Design review of a minibinder against a DUF642 domain-containing protein

The starting design is a helical minibinder of 67 residues that rests its third and fourth helices on strands and loops of the target, a DUF642 domain-containing protein from Magnoliopsida.

Target sequence: MKAGNMLKNGNFEEGPYIFPNTSWGVLIPPNIEDDHSPLPGWMIESLKAVKYIDAEHFTVPEGKRAIELVAGRESAIAQIVRTQKGKVYDLMFSVGDASNSCQGSMLIEAFAGNITLRVPYESAGKGGFKRAKLRFTAVTERTRVRFLSTYYHMKSDHSGSLCGPVVDDVRLVGVRYP

Starting binder: SRELVERLIDVFATNDAERIARTIDAAEREYPEDRLLLASARAYLDEYGGSPEGNREFIAHLRALLR

The two are predicted to dock like this:
């Protein structure tokens, strides 16, 4: 099995070009036009923003950066990756919370084309994560990898701010190599 | 632009959601090249409701752009 990740910026360590040196969580707006994504490698394929968070002010599963899906089904990220028809792949990722008082029964939906994995995460709002894996057989030469949160959540600290599950350390690797 | 960033800092510091919204509306017409920055400003207003905490977060990002 190859150790390389087929996804670009799967660990989110390359930040948005509109706020290149942010040390705080920043809302990244949806793609405005079919030109350039503010987040390298990923499209913000939703009606509302996603939050790019940092380990200095939040808890992240891996490294220094992650994505918080703050607006349920209206916050989503996607990346199209080249695959081979009939070949088996593993999509692996972390689901957690940002230690920002976002308590609740969270549900992330991960997509590989038309194949979906629903990953529940019971958040106490105090950090932590679990790994998940979606194994799929590619049916096209271009597979859309996508993440969204099923439900809206609000912080339990009375701020009224939207919050949600965190996605990090996203990897796509081939299996059944010769 | 620097002028837009300073203008956004000033209006977000007021914590006045109506003034913030009007400033963003006007800026969208005046600064067509800054669409992504203004979309981010609108996201803070719409998704965080113009709260002082959300405004302070955005102001910190704006100040970082001036450096």
């Amino acid at each position: 099995m190859k150790a390389g990740n087929m996804l670009k910026n799967g660990n989110f360590e390359e930040g948005p070009y509109i706020f290149p040196n942010t040390s705080w969580g920043v809302l990244i707006p949806p793609n405005i036009e079919d030109d350039h994504s503010p987040l390298p490698g990923w499209m913000i394929e939703s009606l509302k923003a996603v939050k790019y968070i940092d380990a200095e002010h939040f808890t992240v599963p891996e490294g220094k950066r992650a994505i918080e899906l703050v607006a349920g089904r209206e916050s989503a990220i996607a990346q199209i990756v080249r695959t081979q028809k009939g070949k088996v792949y593993d999509l692996m990722f972390s689901v957690g919370d940002a230690s920002n008082s976002c308590q609740g029964s969270m549900l992330i939906e991960a997509f590989a084309g038309n194949i979906t994995l629903r990953v529940p995460y019971e958040s106490a709002g105090k950090g932590g994560f679990k790994r998940a894996k979606l194994r799929f057989t590619a049916v096209t030469e271009r597979t859309r990898v996508r993440f969204l949160s099923t439900y809206y959540h609000m912080k339990s600290d009375h701020s009224g701010s939207l919050c949600g599950p965190v996605v990090d350390d996203v990897r796509l690797v081939g299996v059944r190599y010769p | 632009s620097r002028e837009l960033v300073e203008r956004l800092i000033d209006v977000f510091a007021t914590n006045d959601a109506e003034r913030i919204a009007r400033t963003i509306d006007a800026a969208e017409r005046e600064y067509p090249e800054d669409r992504l920055l203004l979309a981010s400003a609108r996201a803070y207003l719409d998704e965080y409701g113009g709260s002082p905490e959300g405004n302070r977060e955005f102001i910190a990002h704006l100040r970082a752009l001036l450096r």

All structures and effects on binding here are a prediction model's estimates, presumably reasonable but never measured.

On binder helix 3, L36, L37, A39 and S40 cover target I18, F19 and P29, while A43, Y44 and Y48 gather around target L27. On helix 4, binder F58, H61 and L65 surround target F19. Target K51 meets both helices, through binder Y48 and E57. Each step makes one or more swaps in the template, meaning the best binder so far.

The first step, E57W, ranks far worse than the start. Binder E57 lies against target W24 and forms a salt bridge with target K51, whereas the variant cannot be placed reliably. Losing the charge and adding a bulky ring could both be responsible.

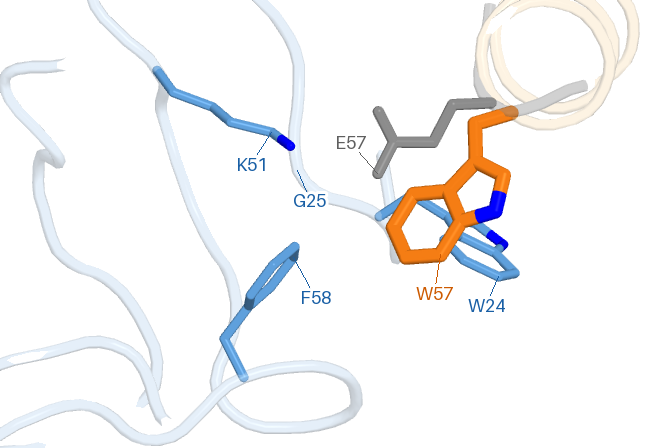
E57W laid onto the earlier pose, with the old side chain gray, the new one orange, and target W24, G25, K51 and F58 blue. Throughout, dashed lines are the polar contacts of just the one model drawn; some don't hold up in repeat predictions, and the text doesn't count them.

With A39F+Y48H+E57T, predicted affinity is much lower. The swaps replace both partners of target K51 and enlarge the small side chain beside target P29. No dependable binding arrangement emerges, and the three effects cannot be separated.

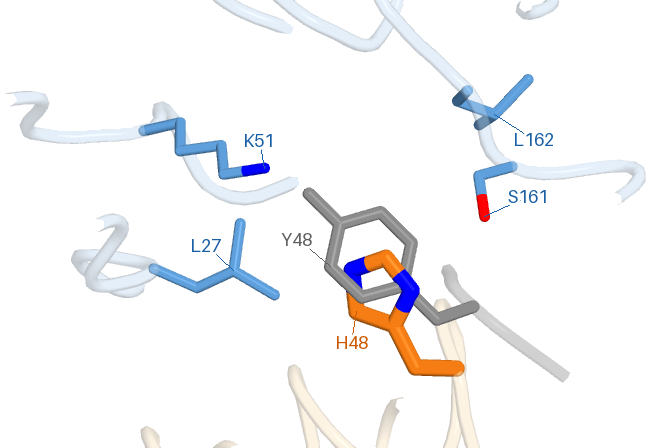
Y48H beside target L27, K51, S161 and L162.

Y44S+E57L+H61M is far inferior by the score. In the template, these side chains bond to the target's L27 backbone, K51, and T22 and the G25 backbone, respectively. Removing so many polar anchors may be why the binder's position becomes uncertain.

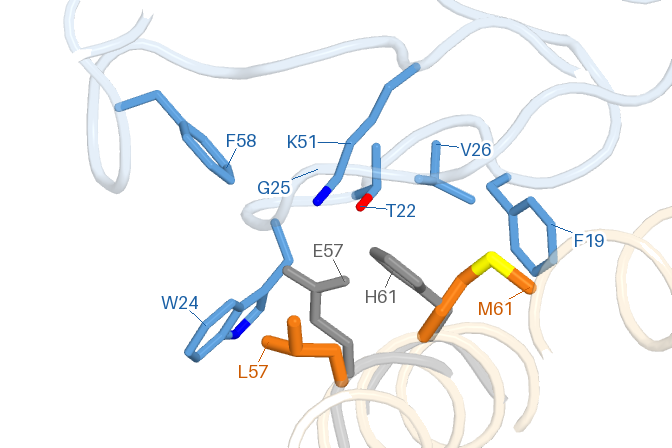
H61M and E57L laid onto the earlier pose, near target F19, T22, W24 and K51.

A39Q+S40W+Y48L is predicted to diminish binding. Binder W40 trades serine's hydrogen bond to the target L27 backbone for broad contact that includes target I18, F19, V26 and P29. Binder Q39 reaches target I32 and the E33 backbone, while binder L48 keeps target L27 but loses K51 and S161. Binder R35 and L37 also lose contacts, so the new packing apparently fails to cover the losses.

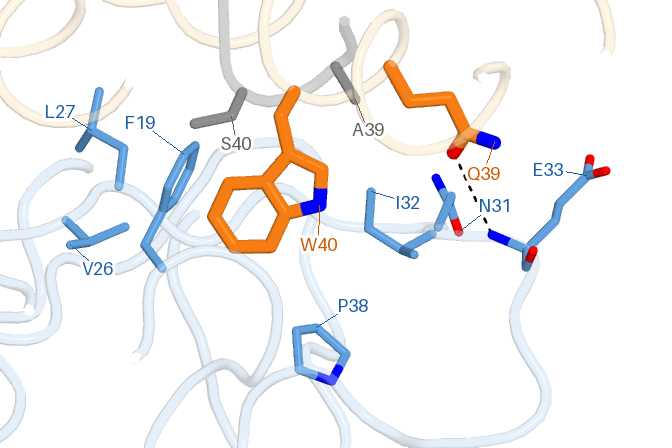
S40W and A39Q among target F19, V26, L27, I32 and E33.

Y48H alone ranks far worse. The tyrosine touches target L27 and S161 and hydrogen-bonds to K51, but with histidine the complex has no trustworthy geometry. The shorter, more polar ring probably cannot span these partners. This swap could by itself account for the second step's result.

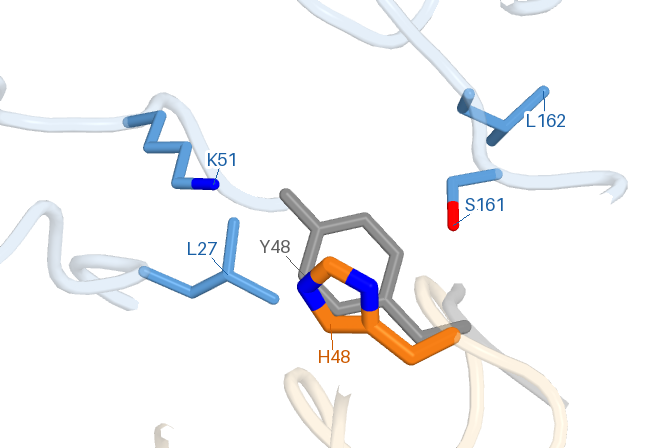
Y48H laid onto the earlier pose, with target L27, K51, S161 and L162.

For H61N, predicted affinity is higher, and the variant becomes the template. Asparagine gives up histidine's packing against target W24 and V26, keeps F19 and the hydrogen bonds to T22 and the G25 backbone, and adds one to the S23 backbone. A compact amide seems to suit this loop's exposed polar groups. Binder E53 also gains a salt bridge with target K155, which may contribute.

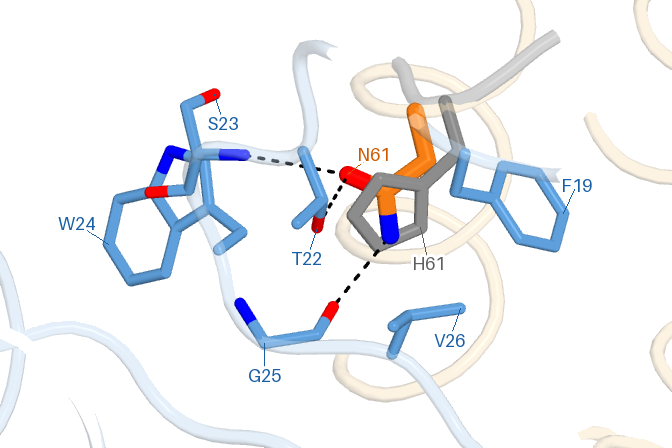
H61N with target F19, T22, S23, W24, G25 and V26.

Against this new template, L36D+Y44H+A60F is predicted to diminish binding sharply. It puts a charge where binder L36 meets target Y17, I18 and I32, shortens the residue that bonds to the target G25 and L27 backbone, and adds bulk where binder A60 only grazes target W24. Any of these could hurt, and the modelled complex is too uncertain to say which does.

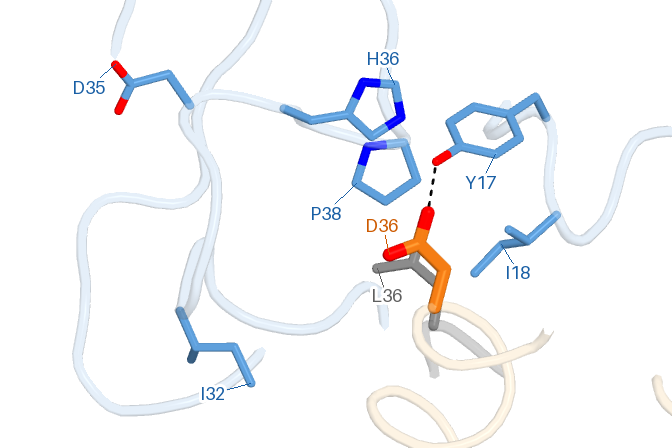
L36D near target Y17, I18, I32 and D35.

The single swap L36P ranks worse. Proline retains target I18 but loses leucine's contacts with Y17 and I32. Reduced hydrophobic coverage is a likely cause, and proline may also strain the helix.

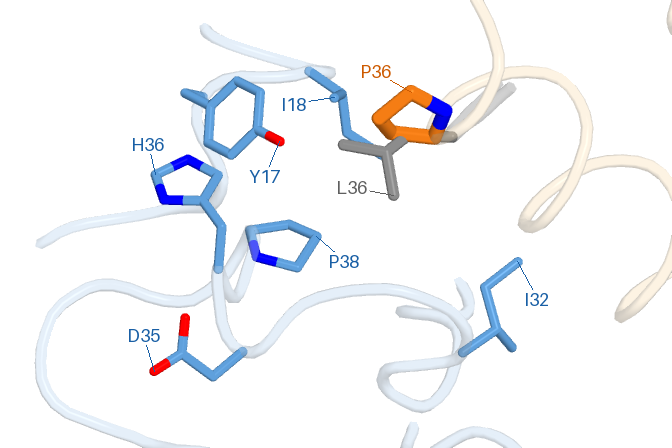
L36P near target Y17, I18, I32 and P38.

R35N+A39Y+L65W gives much lower predicted affinity. Binder N35 drops the salt bridge that arginine makes with target D35 in this template, and binder W65 meets target P20 instead of F19. Binder Y39 simply keeps alanine's partner, target P29. The lost charge pair and F19 contact plausibly outweigh the new contacts between binder N61 and target W24.

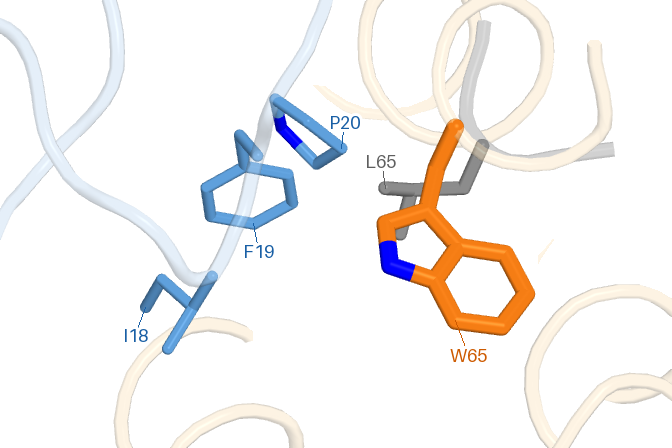
L65W beside target I18, F19 and P20.

By the score, L36A+A43G+E57L is far inferior. These swaps trim the side chains facing target I18 and L27 and remove the charge paired with target K51, while glycine also tends to loosen a helix. The variant finds no convincing placement, so these remain possible causes only.

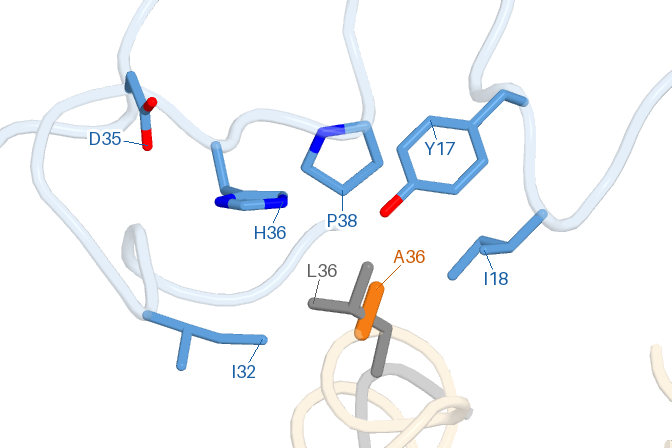
L36A with target Y17, I18, I32 and P38.

L36V+A39Q+Y48W ranks worse than the template. Binder V36 holds target I18 and exchanges Y17 and I32 for P29, which binder Q39 also touches. Binder W48 lies against target L27, K51 and S161 but lacks tyrosine's hydrogen bond. A larger ring may be no substitute for the hydroxyl, though the other swaps cloud that reading.

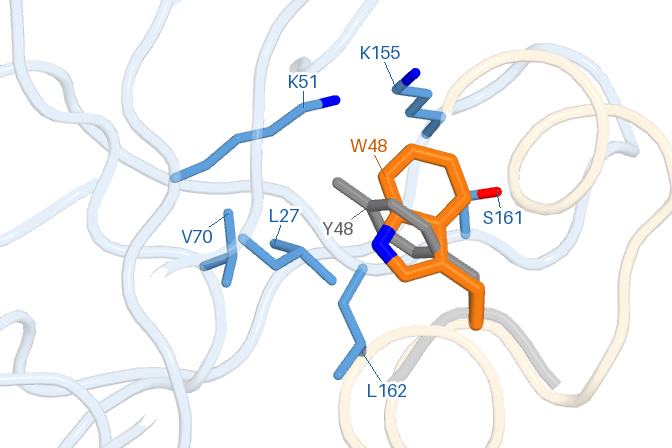
Y48W among target L27, K51, V70 and S161.

Predicted affinity is far lower for A39I+E53R+E57Q. In the template, binder E53 and E57 pair with target K155 and K51, and binder A39 sits against target P29. Arginine might have eased repulsion from target D157, but the variant's docking is unresolved, perhaps because neither salt bridge can form.

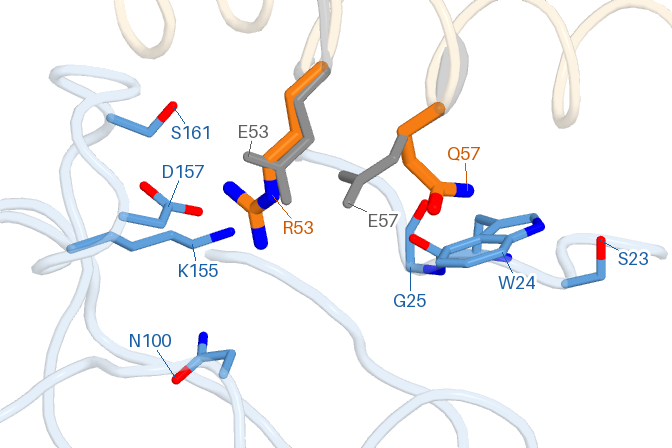
E53R and E57Q laid onto the earlier pose, near target W24, K155, D157 and S161.

Y48I is inferior by the score. Isoleucine preserves the contact with target L27 while losing S161 and the hydrogen bond to K51. Hydrophobic contact therefore appears to supply only part of what tyrosine offers here.

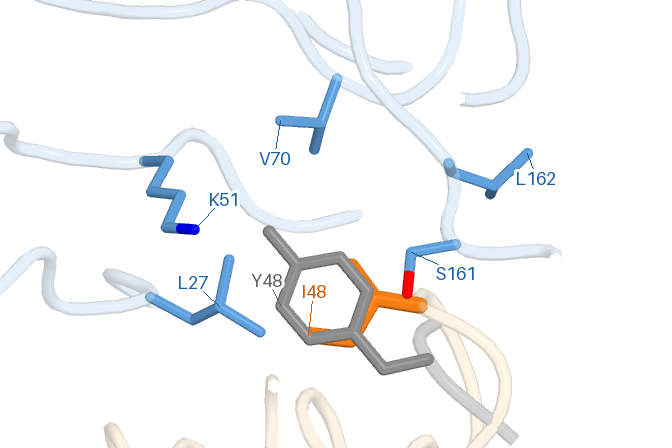
Y48I beside target L27, K51, V70 and S161.

A21R+S40Y+F58M is predicted to boost binding greatly, and all three swaps join the template. Binder Y40 exchanges serine's bond to the target L27 backbone for one to the Y17 backbone, and spreads its ring across target I18, F19 and V26 through P29. Binder M58 keeps phenylalanine's contact with target F19, and binder position 21 has no lasting target contact before or after. Nearby, binder L37 and E47 add packing, while binder Y44 loses its bond to target G25. The new tyrosine is the likeliest source of the gain, although no variant isolates it. Tryptophan covers similar ground in the fourth step, but without the hydrogen bond and alongside different swaps.

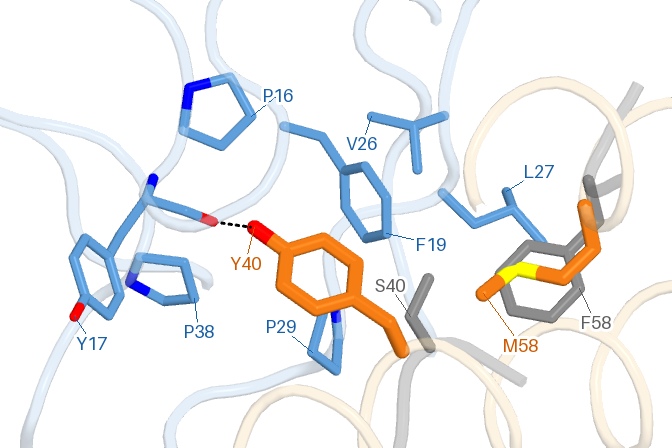
S40Y and F58M with target Y17, F19, V26, L27 and P29.

Y44F+E47R+A60M ranks far worse than that template. Phenylalanine lacks the hydroxyl that ties binder Y44 to the target L27 backbone. Arginine replaces a glutamate that bonds to the target A49 backbone beside positively charged K48, and methionine adds bulk near target W24. The polar changes are reasonable suspects, but the variant's orientation is too doubtful to confirm this.

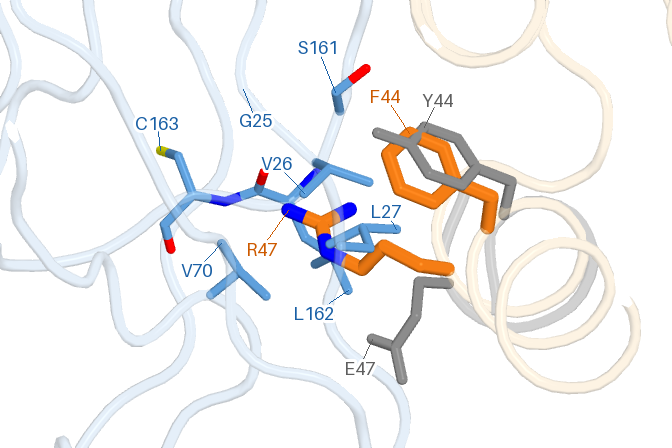
E47R and Y44F laid onto the earlier pose, near target G25, V26, L27 and V70.

The best design overall is A21R+S40Y+F58M+H61N, which ranks far better than the start and has a confidently predicted interface.

Final binder: SRELVERLIDVFATNDAERIRRTIDAAEREYPEDRLLLAYARAYLDEYGGSPEGNREMIANLRALLR

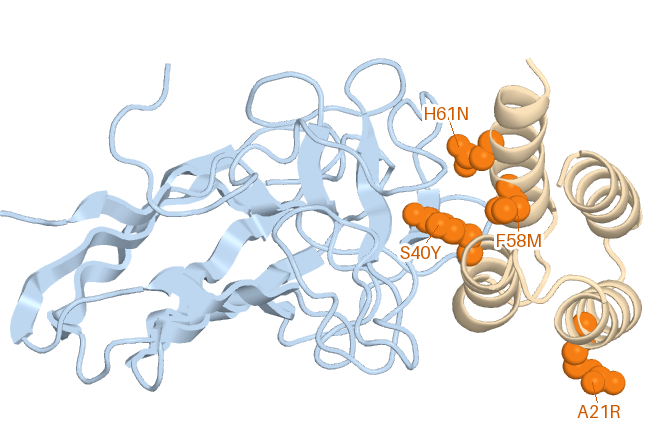
The whole final complex, with the target pale blue, the binder pale orange and the side chains changed from the start as orange spheres.

The predictions favor a binder that covers the target's hydrophobic patch at I18, F19, V26, L27 and P29 while hydrogen-bonding to the neighboring backbone. On binder helix 3, that means tyrosines at 40, 44 and 48, with leucine at 36. Single swaps support L36 and Y48 directly, although the latter's bond to target K51 is absent from the final model, so its packing may matter as well. On binder helix 4, they favor a small amide at 61 against the target T22 to G25 loop, with hydrophobic side chains at binder 58 and 65 around target F19.

The best-ranked design also keeps glutamates at binder 47, 53 and 57, facing target K48, K155 and K51. The predictions argue against removing or reversing those charges, most directly at 57, and against proline at 36 or replacing the tyrosine at 48. Every variant that replaces binder Y44 or enlarges binder A39 or A60 also ranks worse, but those swaps appear only in combinations, so their individual costs remain unknown.